The surface covered by this nanobody lay where a strand and a helix run alongside each other in an anti-sigma factor antagonist from Streptomyces. Together with the loop that joins them, they presented a patch of hydrophobic side chains, exposed backbone, and charges of both signs.

Target sequence: MDREATGPDSCRVAVSGELDLVTAGEVRQALQRAVGDNRVVVIDLGELTFCDCTGLSALLAAARTAQAAHVELRLCAVPCFLARILRLSGTRDAFTVEEKRDRP

Starting nanobody: EVQLVESGGRLVRTGGSLRLSCAASGLTFSDYGFSWFRQAPGKEREVVADIGASGIVTWHADFVKGRFTISRDNAKNTVYLQMNSLKPEDTAVYYCARSNFFGPRSIDHWGQGTQVTVSS

Co-folded model of the target and the binder:
């Protein structure tokens, strides 16, 4: 049995509810801190119900900070509405998405 | 003076549930994030969960994921830790802590702790 420690230093941060002008600042600060403290940051978006342009900017700012710091930023449980926004806005490549849901 | 006062710790049976409360005073509560830590006898203090100022951002340690939930009520200046499916290894003193930012590295105030004991 292999007993070595194999996981990277990682942090899983959940973002729940509505990511918009009111909440984006807090999310920016939380993700900036997570990127500063870890080598891998996973953003769990499974409980995210809304994201506007201000919210997307907060996620993109985290991605830019992670890239500059050589930290891997991953998204997991991305809701369909956000996956569509990322594709249509041409910003999907700023992120690593852990899992694609089923394909027909 | 910032004060963090935990309550709700007690003896519970394995599989039981318990909700801890942390009443905060002497601060503008909604400006701060909070964390729960625990320390079992002979063990290092370890972070259990974090919550941001509005509650939109949370984090839970893997050893409590799915069993514990951090939450806050900004109208009552209170942080909660809902603990379900308790196990004997959850026996520890639980501490509430305030942070300037989300996460455990910016802790600037600690509560006195509340004892949780989980019996077989």
């Amino acid at each position: 049995m292999d007993r070595e420690a194999t996981g990277p230093d990682s942090c899983r941060v959940a973002v729940s509810g509505e990511l918009d002008l009111v909440t984006a600042g807090e999310v920016r600060q939380a993700l900036q801190r997570a990127v500063g403290d870890n080598r891998v940051v996973v953003i769990d978006l499974g409980e995210l119900t809304f994201c506007d342009c201000t919210g997307l900017s907060a996620l993109l700012a985290a991605a830019r900070t992670a890239q500059a710091a050589h930290v891997e930023l991953r998204l997991c449980a991305v809701p369909c509405f956000l996956a569509r926004i990322l594709r249509l806005s041409g910003t999907r490549d700023a992120f690593t998405v852990e899992e694609k849901r089923d394909r027909p | 003076e910032v004060q963090l006062v935990e309550s709700g710790g007690r003896l519970v049976r394995t599989g039981g549930s318990l909700r801890l409360s942390c009443a905060a005073s002497g601060l503008t509560f909604s400006d701060y994030g909070f964390s729960w830590f625990r320390q079992a006898p002979g063990k290092e203090r370890e972070v259990v969960a974090d919550i941001g100022a509005s509650g939109i951002v949370t984090w839970h340690a893997d050893f409590v994921k799915g069993r514990f939930t951090i939450s806050r009520d900004n109208a009552k200046n209170t942080v909660y830790l809902q603990m379900n499916s308790l196990k004997p290894e959850d026996t520890a003193v639980y501490y509430c802590a305030r942070s300037n930012f989300f996460g455990p590295r910016s802790i600037d105030h600690w509560g006195q702790g509340t004892q949780v004991t989980v019996s077989s």

All structures here were computed, and each change in binding is a prediction rather than a measurement. Residues are numbered sequentially along each chain, not by an antibody scheme.

In the starting nanobody's CDR2, I56 nestled among target V15, L19, T23, E26 and V27, while V57 rested on target V27 and A30. The backbones of binder I56 and T58 hydrogen-bonded to those of target S16 and A14, and binder A53 and S54 hydrogen-bonded to target E26. CDR3 met the target helix farther along, at A30, R33 and D37. This design was the first reference, meaning the best design so far, from which each mutant was made and against which it was judged.

Mutating I to Y at position 56 decreased predicted affinity. The mutant could not be placed reliably on the target, so its contacts were unknown, but a rigid aromatic ring may have fitted poorly where the compact isoleucine had sat.

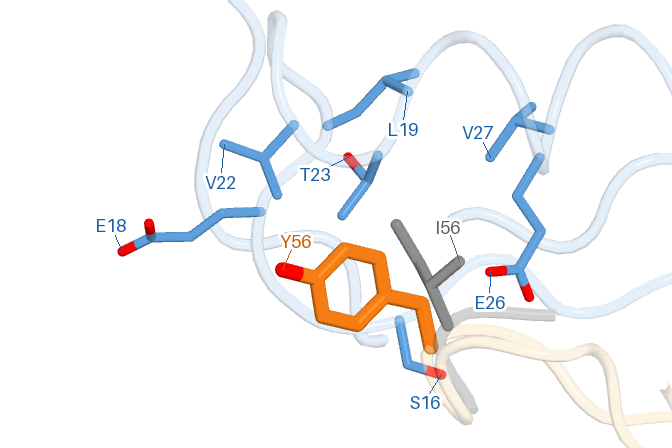
I to Y at position 56, overlaid on the reference pose, with the old side chain gray, the new one orange, and target residues including L19, T23 and V27 blue. Each close-up shows one of several predicted models, with close polar atoms joined by dashes; the text goes by what most predictions agree on, which may be fewer bonds.

Predicted affinity also decreased with I to G at position 56, and no dependable binding mode emerged. Glycine could in principle keep the backbone hydrogen bond to target S16, but it has no side chain to cover the hydrophobic patch.

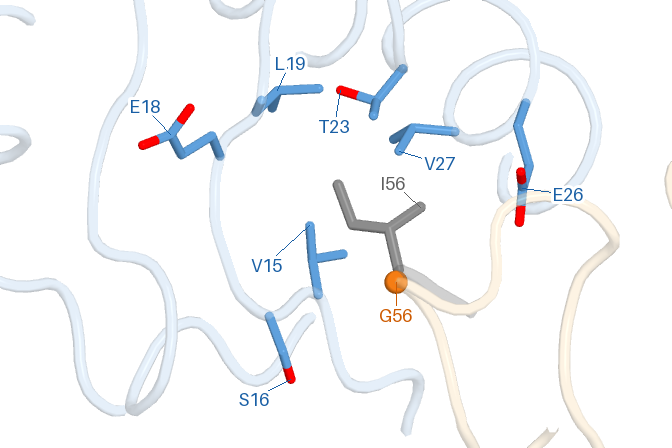
I to G at position 56, overlaid on the reference pose near target V15, L19 and V27.

G to P at position 52, in CDR2, lowered predicted affinity. The glycine had only grazed target E26, and the mutant's placement was uncertain. Proline restricts the backbone and lacks an amide hydrogen, so it may have distorted the loop.

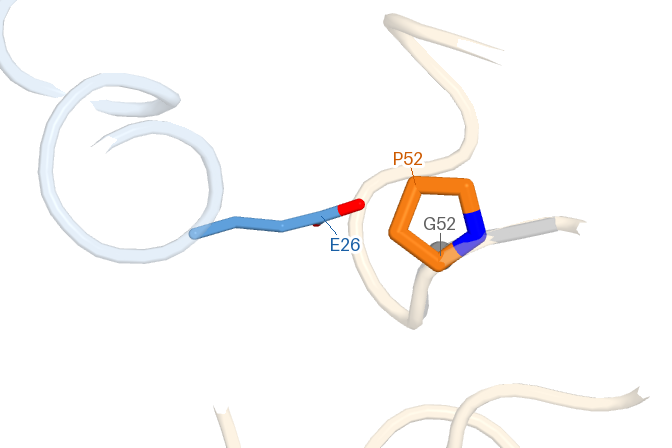
G to P at position 52, overlaid on the reference pose beside target E26.

With I to W at position 56, predicted affinity decreased. No convincing complex was obtained, and tryptophan was probably too bulky for the space that isoleucine had occupied among target V15, L19 and V27.

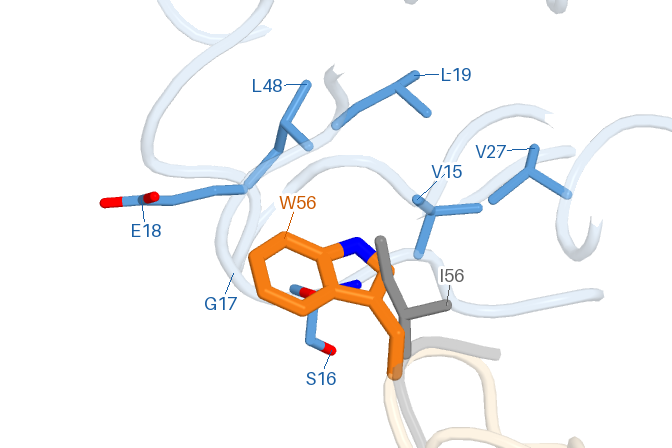
I to W at position 56, overlaid on the reference pose near target V15, L19, V27 and L48.

Changing G to S at position 52 increased predicted affinity. Where glycine had scarcely reached target E26, serine formed a hydrogen bond, as suits a small hydroxyl donor beside a carboxylate. The bond from the binder's A53 backbone to that glutamate was lost, but the exchange appeared favorable. This mutant became the reference.

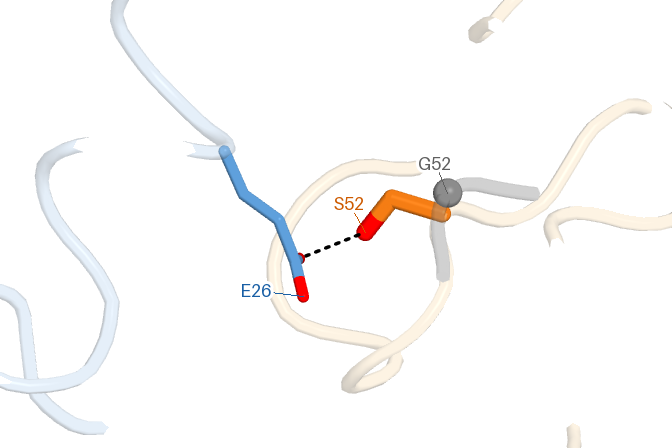
G to S at position 52, with target E26.

S to R at position 52 caused a large decrease in predicted affinity. The serine that bonded to target E26 was gone, and the mutant had no reliable placement. Arginine complements glutamate in charge, but it probably needed more room than this position offered.

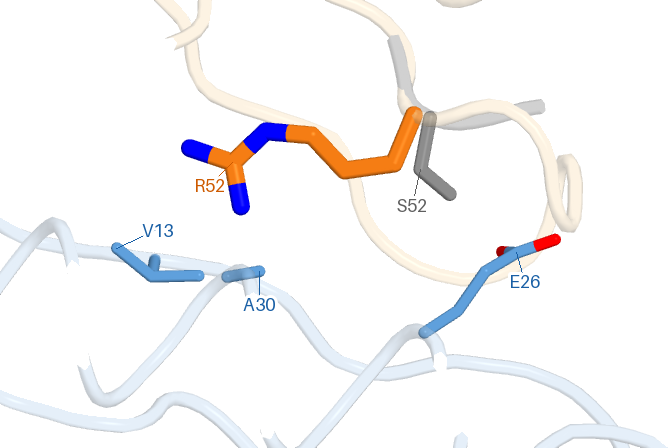
S to R at position 52, overlaid on the reference pose near target V13, E26 and A30.

In CDR3, S to E at position 106 sharply decreased predicted affinity. The serine had only brushed target R33, and although glutamate might have paired with that arginine, no trustworthy complex resulted. So faint an original contact did not explain the loss.

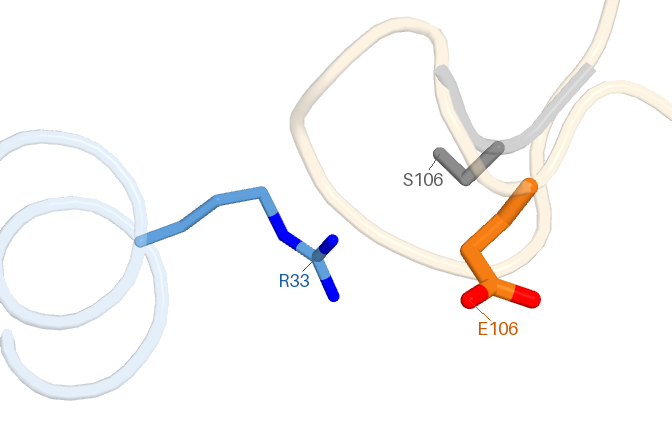
S to E at position 106, with target R33.

Predicted affinity fell steeply with R to F at position 105. The arginine had formed a salt bridge with target D37 while lying near the positive charge of target R33. The mutant's binding mode was unresolved, but losing the bridge probably cost more than any relief from repulsion returned.

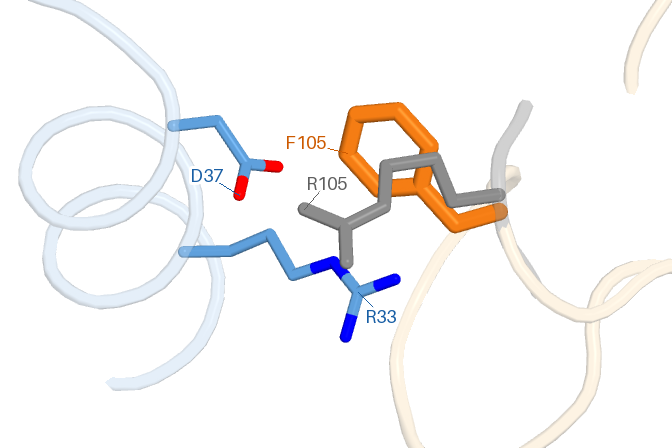
R to F at position 105, overlaid on the reference pose beside target R33 and D37.

F to E at position 101 increased predicted affinity. In the reference, this CDR3 phenylalanine made only glancing contact with target Q29, whereas glutamate settled against it. An acidic side chain may have better suited this polar stretch of helix, with target R33 nearby. The new reference carried both S52 and E101.

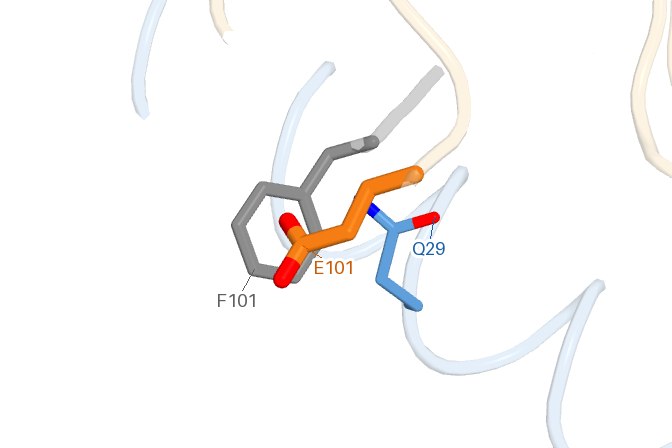
F to E at position 101, with target Q29.

Made again in this background, I to G at position 56 greatly decreased predicted affinity. Isoleucine's hydrophobic contacts were removed and the nanobody could not be positioned with confidence, suggesting that S52 and E101 were no substitute for that packing.

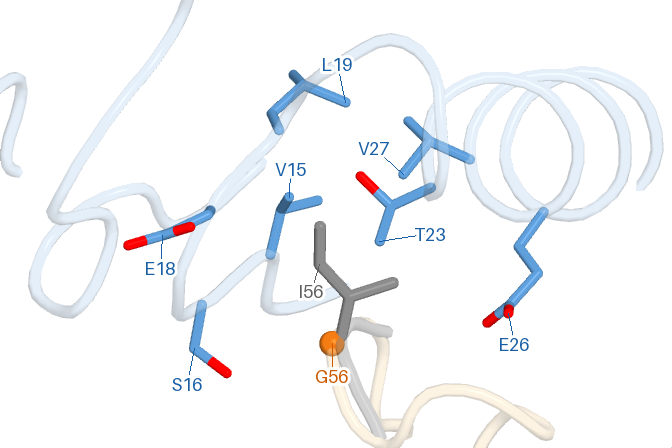
I to G at position 56, overlaid on the reference pose near target V15, L19, T23 and V27.

The mutation of V to M at position 57 decreased predicted affinity. Methionine kept valine's contacts with target V27 and A30 and also reached V13, V15 and L31, so the contacts alone did not account for the result. One possibility is that the long, flexible side chain was costlier to hold in place.

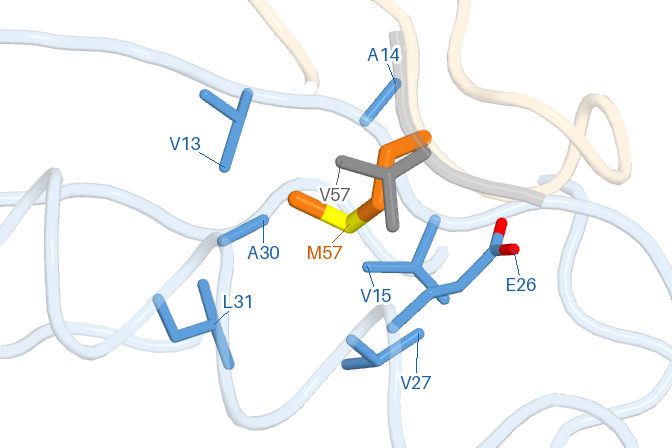
V to M at position 57, with target V13, V15, V27, A30 and L31.

A large decrease in predicted affinity followed V to E at position 57. The mutant's contacts could not be established, but in valine's place a carboxylate would have faced nonpolar target V27 and A30, probably shedding water with little compensation.

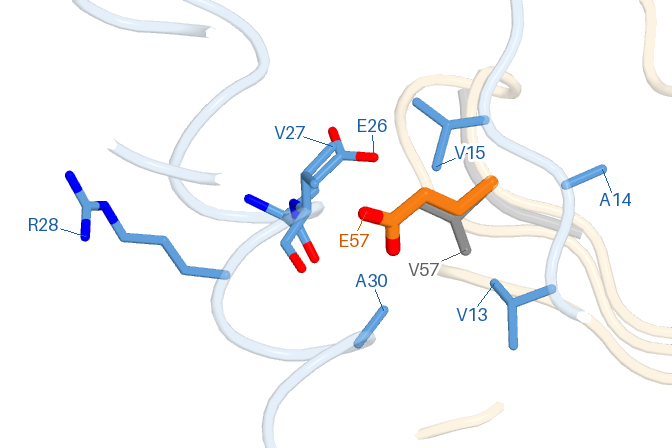
V to E at position 57, overlaid on the reference pose near target V15, V27 and A30.

V to A at position 57 likewise decreased predicted affinity greatly, leaving no well-defined complex. Alanine is nonpolar, but its lone methyl group was probably too small to reproduce valine's fit against target V27 and A30.

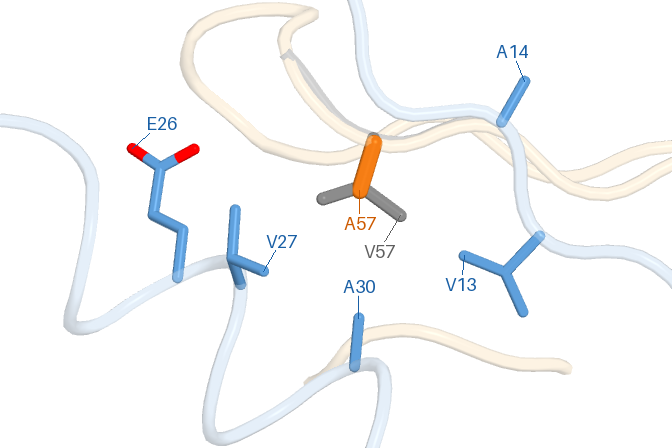
V to A at position 57, with target V13, V27 and A30.

For S to K at position 52, the decrease in predicted affinity was large. Serine's hydrogen bond to target E26 was forfeited, and no credible arrangement replaced it. As with arginine, excess length seemed to outweigh a complementary charge.

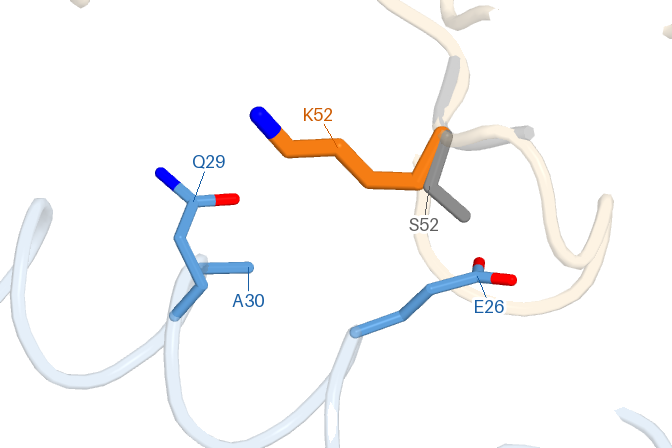
S to K at position 52, overlaid on the reference pose near target E26, Q29 and A30.

Mutating I to T at position 56 strongly decreased predicted affinity and left the binding geometry uncertain. Threonine branches like isoleucine but is shorter and polar, so it probably covered target V15, L19 and V27 poorly.

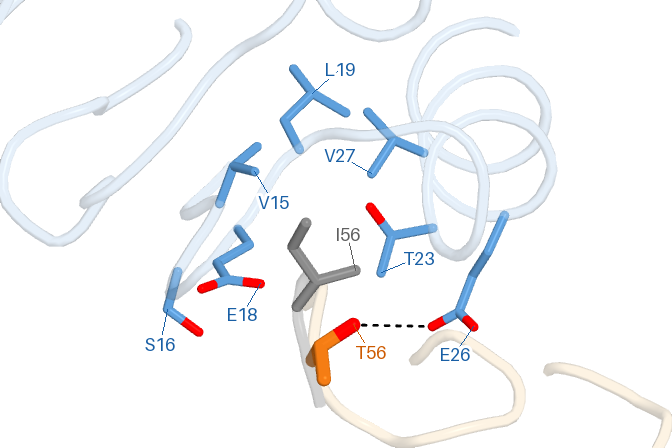
I to T at position 56, with target V15, L19, T23 and V27.

Predicted affinity decreased with G to Q at position 55. Glycine had lightly touched target S16 and E26, and glutamine kept only the faint contact with E26. Next door, binder I56 no longer lay against that glutamate, hinting that the added side chain had shifted the CDR2 turn.

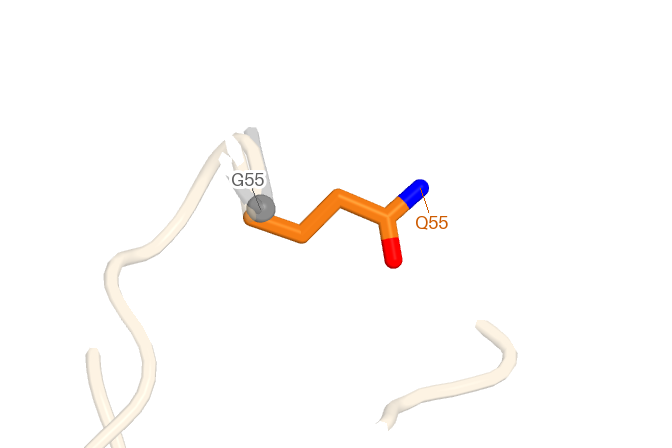
G to Q at position 55, with no target residue near enough to be drawn.

N to R at position 100 increased predicted affinity. Neither residue made a lasting contact with the target, so the interface offered no direct explanation, although an effect on CDR3 shape or overall charge was possible. The mutation was kept.

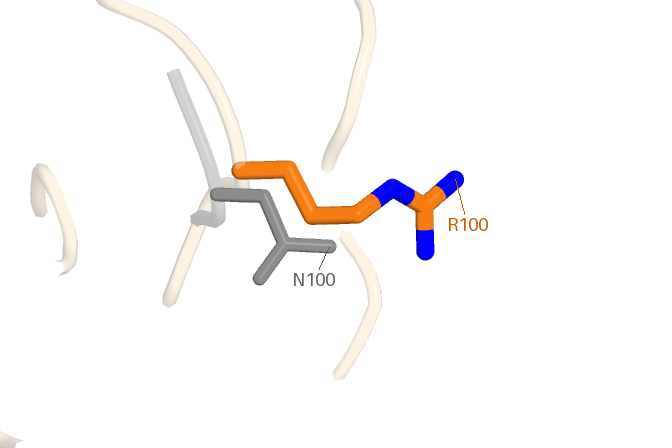
N to R at position 100, with no target residue near enough to be drawn.

The best design overall combined G to S at position 52, F to E at position 101 and N to R at position 100. Its predicted affinity was far higher than that of the starting nanobody, and its interface was modelled with moderate confidence. In this complex, binder E101 also formed a salt bridge with target R33, while binder F102 lay against target A30 and hydrogen-bonded through its backbone to target Q29.

Final nanobody: EVQLVESGGRLVRTGGSLRLSCAASGLTFSDYGFSWFRQAPGKEREVVADISASGIVTWHADFVKGRFTISRDNAKNTVYLQMNSLKPEDTAVYYCARSREFGPRSIDHWGQGTQVTVSS

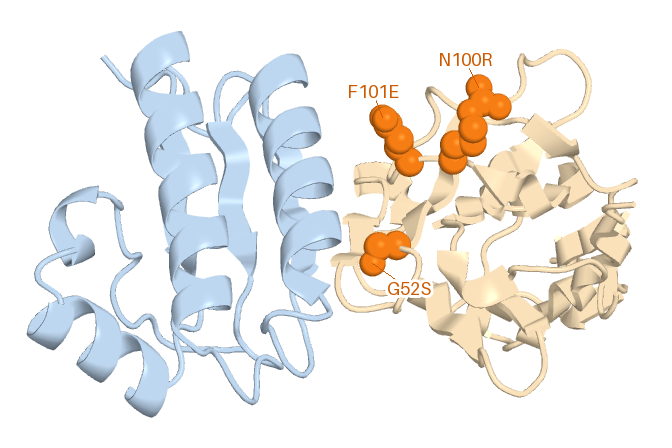
The whole final complex, with the target pale blue, the binder pale orange, and the side chains that differ from the start as orange spheres.

Against this target, the predictions favored a binder with branched, medium-sized hydrophobic side chains in CDR2: I56 for the patch around target V15, L19 and V27, and V57 for target V27 and A30. Larger, smaller and more polar replacements all fared worse at both positions. Backbone hydrogen bonds from binder I56 and T58 to target S16 and A14 accompanied this packing, and the small hydroxyl side chains of binder S52 and S54 engaged target E26.

In CDR3, the predictions favored charges complementary to the helix, with E101 facing target Q29 and R33 and R105 facing target D37, along with R100 for reasons the contacts did not reveal. They argued against proline or long basic side chains at binder position 52, glutamine in place of G55, phenylalanine in place of R105, and glutamate at position 106.